User: How does this starting nanobody sit on its target, a META domain-containing protein from Micromonospora?

Target: MASSPIVGVWRVRAEGAPFPYHMFAFHSDGILHQSNPPAGNTTTSDTAGLGVWEDRGGAVKARLEEYRLACHDHSITRGVIELTLSVSHNSFTGTAEFNVYDVDDKHLDGPLYATVEGQKVTLV

Starting design: EVQLVESGGGLVQPGRSLTLSCAASGFTVSSYNMGWYRQAPGKQRELVAAIFKGVIHYADSVKGRFTISRDNAKNSIYLQMNSLRPEDTALYYCAAQLFPDPIRYWGQGTQVTVSS

Model: It gathers around the target strand carrying Leu112, Tyr113 and Ala114. Binder residues Asn33 in CDR1, Phe52, Val55 and His57 in CDR2, and Phe99 in CDR3 all meet target Tyr113. Salt bridges join binder Lys53 to target Glu15 and binder Arg104 to target Asp109. Numbering is sequential along each chain and follows no antibody scheme. All structures and binding outcomes here are computed, and none has been measured.

User: Give me a call on the first trial, p.Phe52Leu + p.Phe99Leu in the binder: keep, cut, or indifferent?

Model: Cut; predicted binding worsens greatly. Binder Phe52 lies against target Tyr113 and Ala114, while Phe99 reaches those plus target Ala96, Phe98 and Leu112. The variant cannot be placed reliably. Leucines may be too small to replace the rings, but neither substitution can be blamed alone.

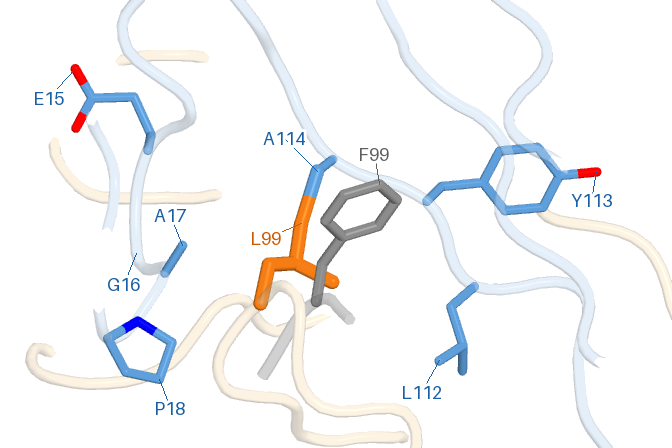
Binder p.Phe99Leu, old side chain gray and new orange, near target Gly16, Leu112 and Tyr113 in blue. Here and below, any dashes link polar atoms that lie close in one sampled model; the description keeps to bonds found in a majority of the models.

User: Would p.His57Tyr leave the nanobody binding any differently from the starting design?

Model: Yes, it is predicted to bind more strongly, and becomes the working design. Both side chains rest against target Pro111 and Tyr113. Since the partners are unchanged, the larger ring may simply cover them better in this setting.

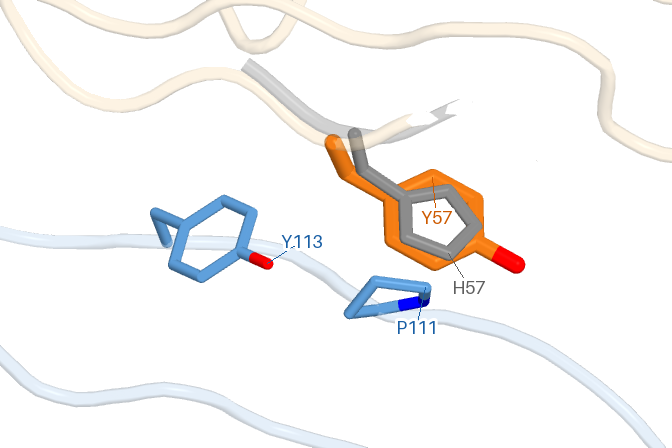
Binder p.His57Tyr with target Pro111 and Tyr113.

User: Does p.Asn33Val + p.Phe52Val leave affinity intact?

Model: No, predicted affinity drops sharply. Binder Asn33 hydrogen-bonds to the backbone of target Tyr113, and binder Phe52 spans target Gly16, Tyr113 and Ala114. A valine side chain offers neither that bond nor that reach. Either loss could matter, though the variant has no trustworthy arrangement to inspect.

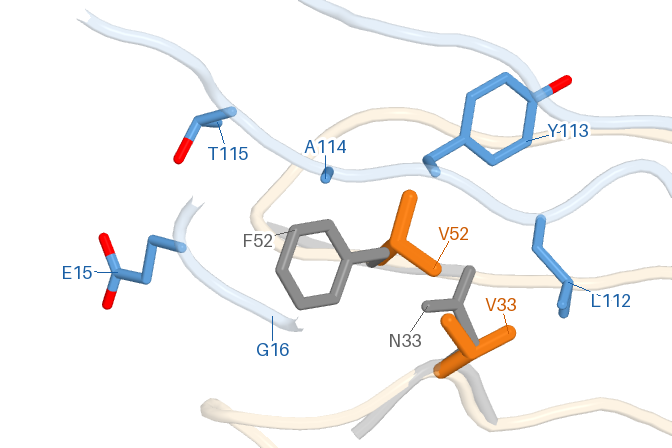
Binder p.Asn33Val + p.Phe52Val laid onto the earlier pose, near target Gly16, Leu112 and Tyr113.

User: Compare p.Phe52Ile + p.Leu98Thr with the working design: which binds more tightly?

Model: The working design, by a wide predicted margin. Binder Leu98 only grazes target Gly16, Pro18 and Leu112, so losing the well-seated Phe52 ring is the likelier cause. That remains an inference, because both change together and the variant's placement is uncertain.

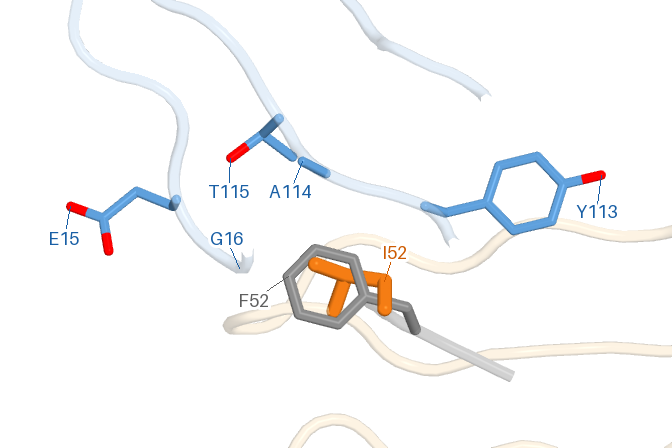
Binder p.Phe52Ile with target Gly16, Tyr113 and Ala114.

User: Which direction does affinity move with p.Gly54Asp?

Model: Nowhere; predicted affinity stays about level, and glycine remains. Neither residue holds a lasting contact with the target, so the added carboxylate appears to have no partner.

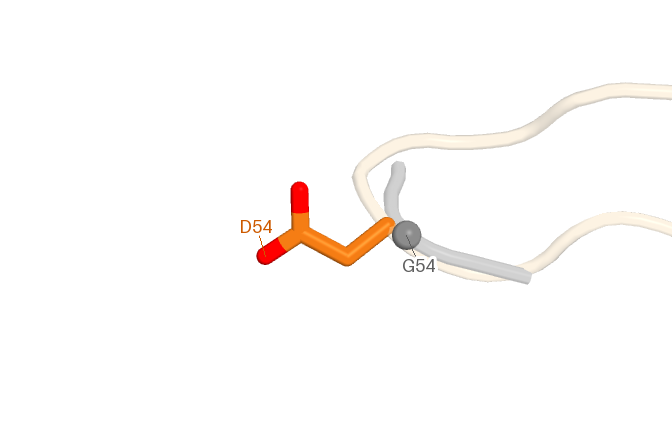
Binder p.Gly54Asp, with no target residue close enough to draw.

User: Keep, cut, or indifferent on p.Val55Ile + p.Ile103Gly?

Model: Keep; predicted binding improves greatly, and both enter the working design. Binder Ile55, one carbon larger than valine, retains target Tyr113 and also reaches Thr95. Binder Gly103 gives up the contact with target Thr43.

Other contacts change too. Binder Phe52 gains target Glu15. Binder Phe99 moves onto target Ala17 and Pro18, losing Ala96, Phe98 and its backbone hydrogen bond with Gly16. Isoleucine's reach plausibly helps, but this trial cannot separate it from the change in CDR3.

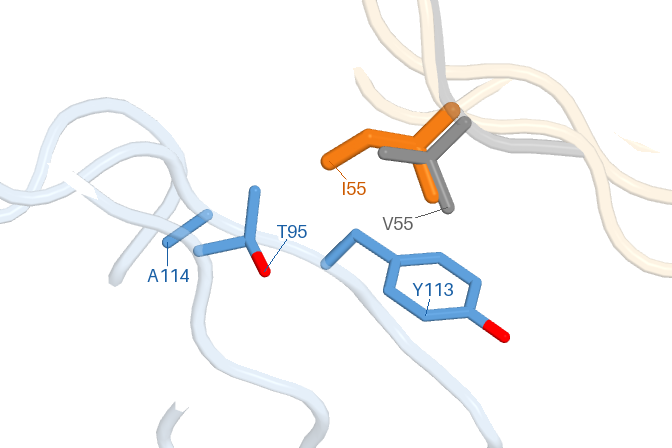
Binder p.Val55Ile with target Thr95, Tyr113 and Ala114.

User: Would p.Ile55Leu + p.Tyr57His bind any differently from this working design?

Model: No, essentially no differently in the predictions, so Ile55 and Tyr57 stay. Binder Leu55 still meets target Thr95 and Tyr113, and binder His57 still meets target Pro111 and Tyr113. The contacts do not explain why tyrosine's earlier advantage fails to show here.

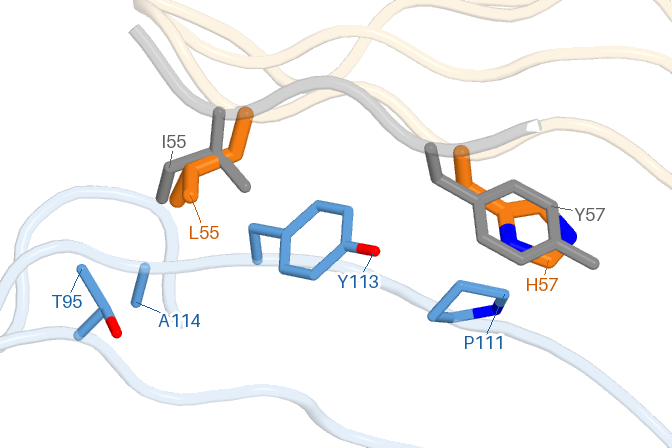
Binder p.Ile55Leu + p.Tyr57His with target Thr95, Pro111 and Tyr113.

User: Is affinity intact after p.Pro100Thr + p.Asp101Thr?

Model: Yes, predicted affinity is about the same, and the pair is not adopted. The pose does shift. The backbone hydrogen bond at binder position 100 moves from target Thr42 to Arg68, and the new threonine meets target Phe98. Binder position 101 trades a glancing contact with target Thr42 for one with Pro18, while binder Phe99 regains target Gly16 and Ala96 but leaves Pro18. CDR3 seems to have comparably good ways to sit.

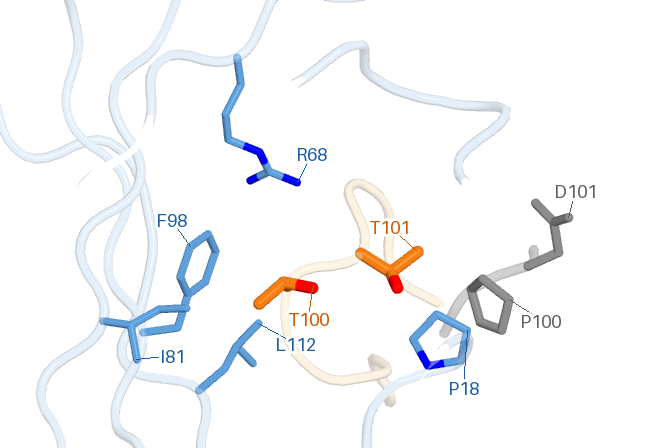
Binder p.Pro100Thr + p.Asp101Thr, the old binder laid onto the new pose, near target Pro18, Arg68 and Phe98.

User: Which binds more tightly, p.Ile55Arg + p.Tyr57Arg or the working design?

Model: The working design is predicted to, by far. Binder Ile55 and Tyr57 cover target Thr95, Pro111 and Tyr113, and no dependable complex emerges with the arginines. Neighbouring long, positively charged side chains probably suit this uncharged patch poorly, since burying charge without a partner is costly.

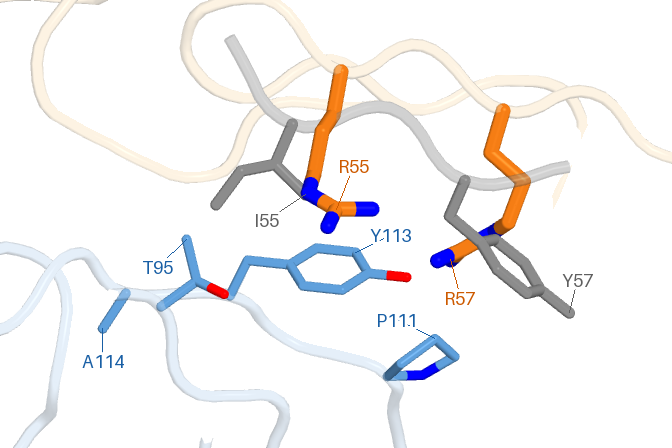
Binder p.Ile55Arg + p.Tyr57Arg with target Thr95, Pro111 and Tyr113.

User: Which way does affinity go with p.Asn33Thr + p.Phe52Lys?

Model: Steeply downward in the predictions, leaving the binder's position unresolved. Threonine is polar but may not reach the target Tyr113 backbone as binder Asn33 does. Lysine could in principle pair with target Glu15, yet it lacks the flat face that binder Phe52 presents to target Gly16, Tyr113 and Ala114.

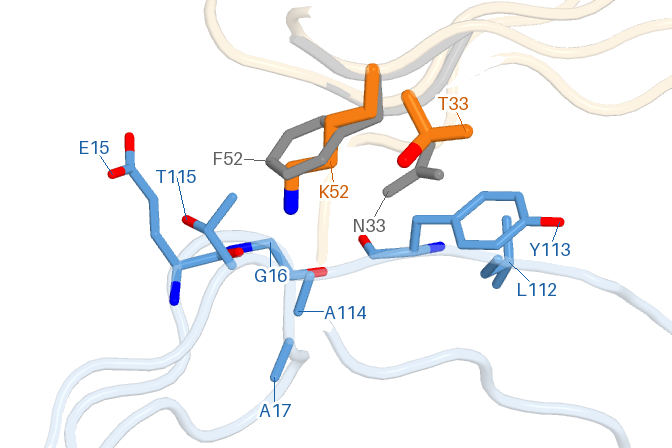
Binder p.Asn33Thr + p.Phe52Lys laid onto the earlier pose, near target Glu15, Leu112 and Tyr113.

User: What is your call on p.Phe99Trp + p.Pro100Asn: keep, cut, or indifferent?

Model: Cut; modelled binding worsens. Binder Phe99 currently lies against target Ala17 and Pro18, whereas the bulkier tryptophan meets Ala14 and Ala17. Binder Asn100 loses proline's backbone hydrogen bond to target Thr42 and finds no stable replacement. The displaced ring, the missing bond or both could be responsible.

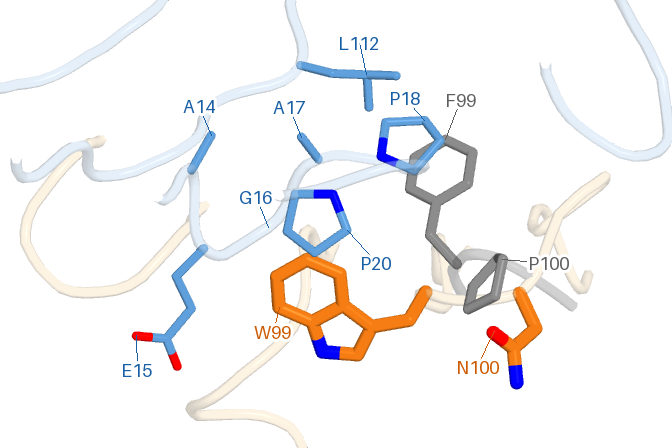
Binder p.Phe99Trp + p.Pro100Asn with target Ala14, Ala17 and Pro18.

User: Would p.Gln97Tyr + p.Phe99Val change how strongly it binds?

Model: No, predicted binding is essentially unchanged, and the working design stands. Binder Tyr97 keeps glutamine's contact with target Leu112 and adds Pro18. Binder Val99 keeps target Ala17 and Pro18 and adds Gly16. A smaller hydrophobic residue is thus tolerated at 99 here, possibly because the tyrosine compensates.

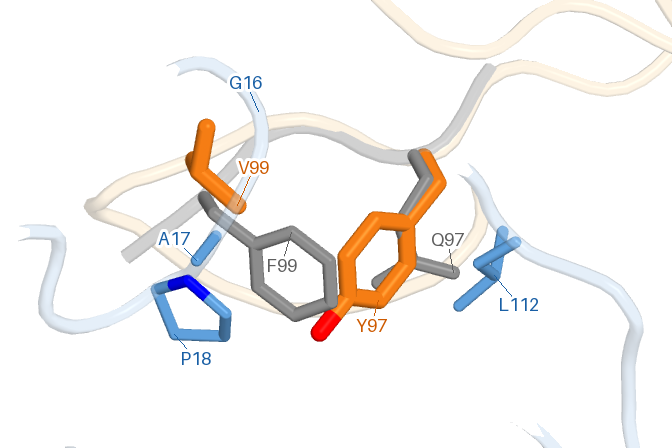
Binder p.Gln97Tyr + p.Phe99Val with target Gly16, Ala17, Pro18 and Leu112.

User: Does p.Pro100Ala + p.Gly103Ile leave affinity where it is?

Model: No, predicted affinity actually increases, and both join the working design. Binder Ala100 contacts target Phe98, and its backbone bonds to target Arg68 instead of Thr42. Restored binder Ile103 recovers target Thr43. Binder Phe99 regains its backbone bond with target Gly16 and reaches Ile81, leaving target Pro18 to binder Leu98. Removing proline's constraint may let the loop settle better, though neither substitution is tested alone.

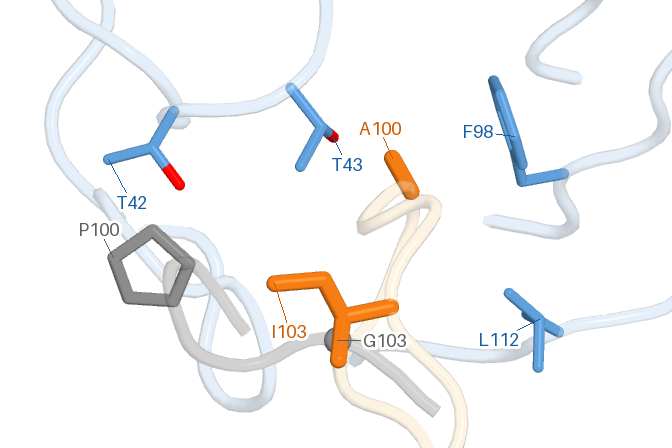
Binder p.Pro100Ala + p.Gly103Ile, the old binder laid onto the new pose, near target Thr42, Thr43 and Phe98.

User: Compare p.Phe52Val alone with this working design: which holds the target more tightly?

Model: The working design, by a large computed margin. Binder Phe52 covers target Glu15, Gly16, Tyr113 and Ala114, of which valine keeps only Tyr113. Binder Phe99 also loses target Ile81, and a new contact between binder Leu47 and target Pro111 does not make up the difference. This isolates position 52 and suggests that the ring's breadth matters.

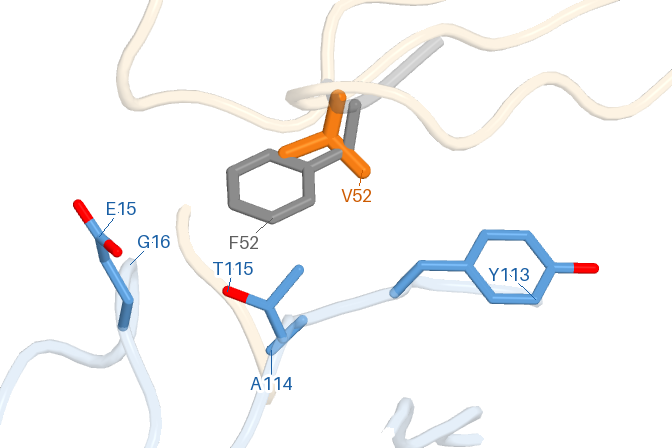
Binder p.Phe52Val with target Glu15, Gly16, Tyr113 and Ala114.

User: With the revised CDR3, where does p.Ile55Leu + p.Tyr57His move affinity?

Model: Nowhere appreciable in the predictions, so Ile55 and Tyr57 again remain. Contacts with target Thr95, Pro111 and Tyr113 all persist. This patch appears to accept either pairing of an aliphatic side chain and a ring.

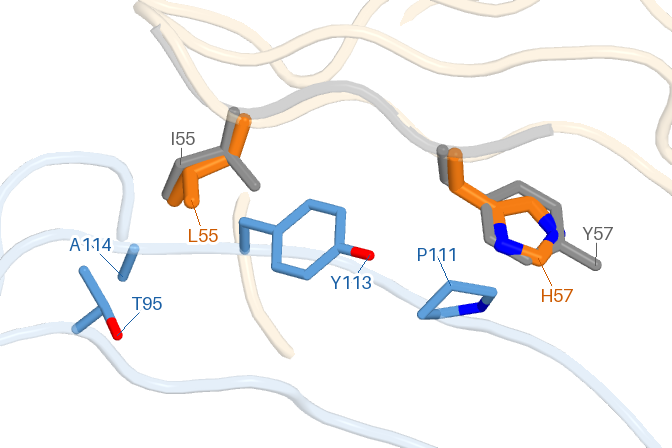
Binder p.Ile55Leu + p.Tyr57His beside target Thr95, Pro111 and Tyr113.

User: Give me a call on p.Ile55Trp + p.Pro102Trp.

Model: Cut; predicted binding is much worse. Binder Ile55 fits against target Thr95 and Tyr113, and binder Pro102 against target Asn41. Tryptophan might crowd either site, but without a credible structure for the variant, the cause stays open.

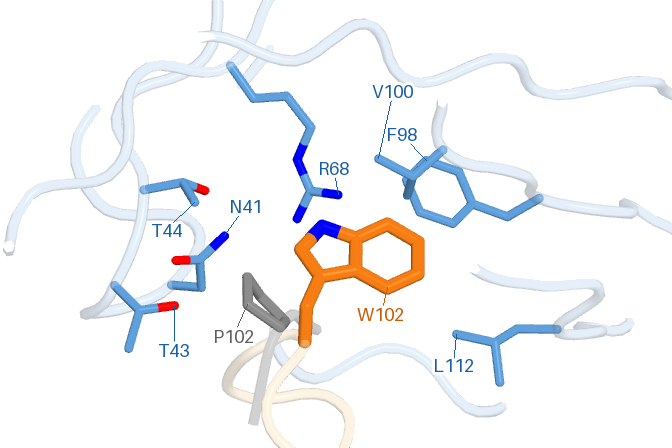
Binder p.Pro102Trp laid onto the earlier pose, near target Asn41, Thr43 and Arg68.

User: Would p.Phe52Lys + p.Phe99Ile bind any differently?

Model: Yes, far more weakly by prediction, with no well-defined docking. Lysine removes the binder's ring beside target Tyr113 and Ala114. Isoleucine removes the one lodged among target Ile81, Ala96, Phe98 and Leu112. The loss at 52 might suffice, so this says less about position 99.

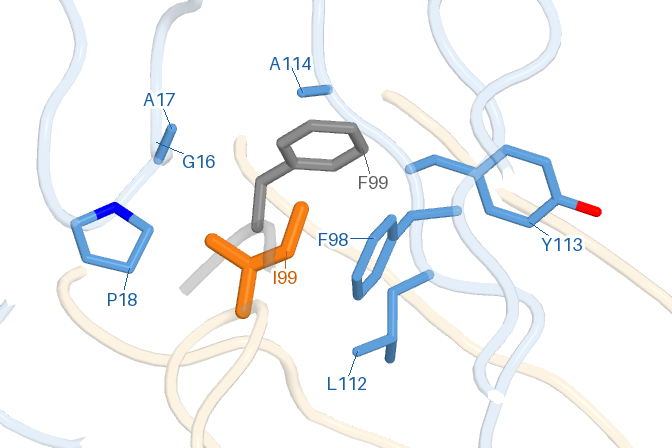
Binder p.Phe99Ile with target Gly16, Phe98 and Leu112.

User: Does p.Phe52Leu by itself leave affinity intact?

Model: No, predicted affinity drops, though less than with valine, and Phe52 stays. Binder Leu52 retains target Tyr113 and Ala114 but loses Glu15 and Gly16. From phenylalanine to leucine to valine, coverage and predicted binding fall together, suggesting that hydrophobicity needs size and shape to go with it.

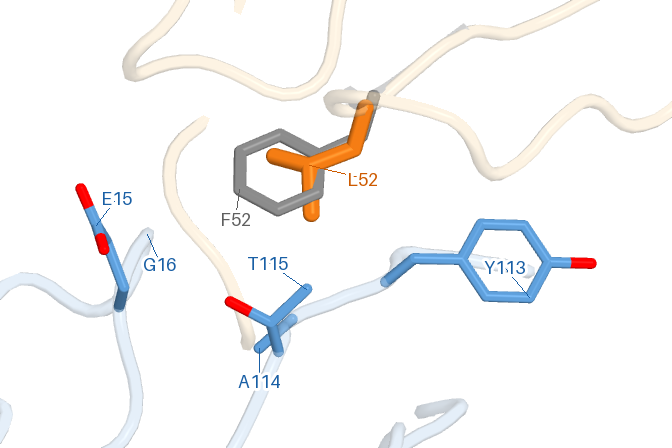
Binder p.Phe52Leu with target Glu15, Gly16, Tyr113 and Ala114.

User: Which binds more tightly, p.Pro102Asn + p.Arg104Lys or the working design?

Model: Neither; they look equivalent in the predictions, and the pair is left out. Binder Lys104 preserves the salt bridge to target Asp109. Binder Asn102 exchanges proline's contact with target Asn41 for a hydrogen bond to Arg68, while binder Ala100 loses its own bond to that arginine. The gain and losses may cancel.

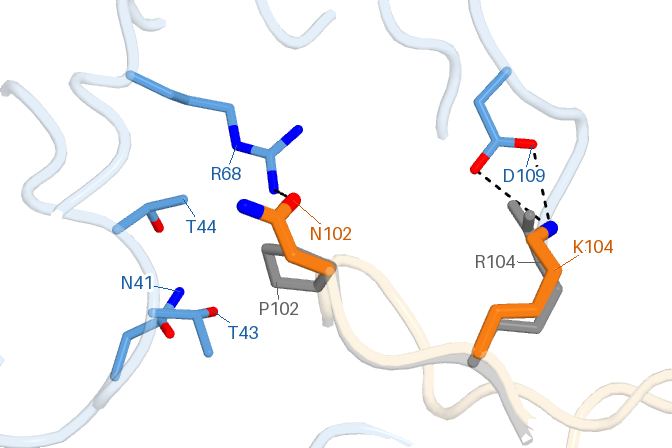
Binder p.Pro102Asn + p.Arg104Lys with target Asn41, Arg68 and Asp109.

User: Which design comes out best overall?

Model: The one carrying p.Val55Ile + p.His57Tyr + p.Pro100Ala, with position 103 back at its original isoleucine. It is predicted to bind far better than the start, with a confidently modelled interface.

Final design: EVQLVESGGGLVQPGRSLTLSCAASGFTVSSYNMGWYRQAPGKQRELVAAIFKGIIYYADSVKGRFTISRDNAKNSIYLQMNSLRPEDTALYYCAAQLFADPIRYWGQGTQVTVSS

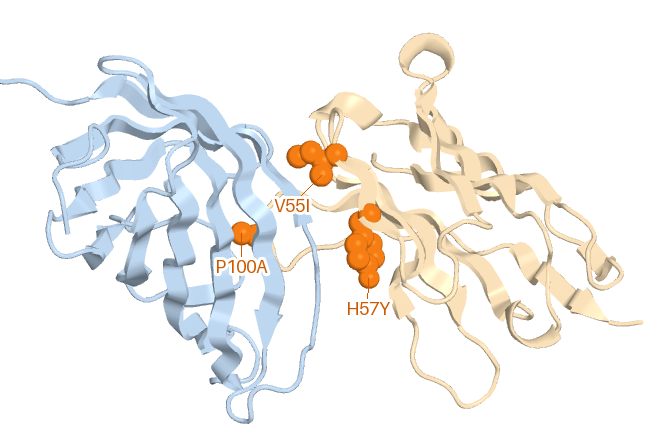
The whole final complex, target pale blue and binder pale orange, with the side chains of p.Val55Ile + p.His57Tyr + p.Pro100Ala as orange spheres.

User: What does this target want from a binder?

Model: The predictions favor close, mostly nonpolar coverage around target Tyr113. The clearest preference is binder Phe52, where both single substitutions lose ground. Beside it, they favor isoleucine or leucine at 55 and a ring at 57, with tyrosine ahead of histidine in the one direct comparison. Binder Asn33 supplies a hydrogen bond to the target backbone, though it is only ever replaced together with Phe52.

In CDR3, the favored arrangement combines Ala100 and Ile103, with Phe99 seated among hydrophobic target residues and backbone bonds to target Gly16 and Arg68. It also keeps positive charges at binder 53 and 104, facing target Glu15 and Asp109, although no trial removes them.

The predictions argue against shrinking Phe52, and against the tested pairs that put lysine at 52, arginines at 55 and 57, tryptophans at 55 and 102, or tryptophan at 99 with asparagine at 100.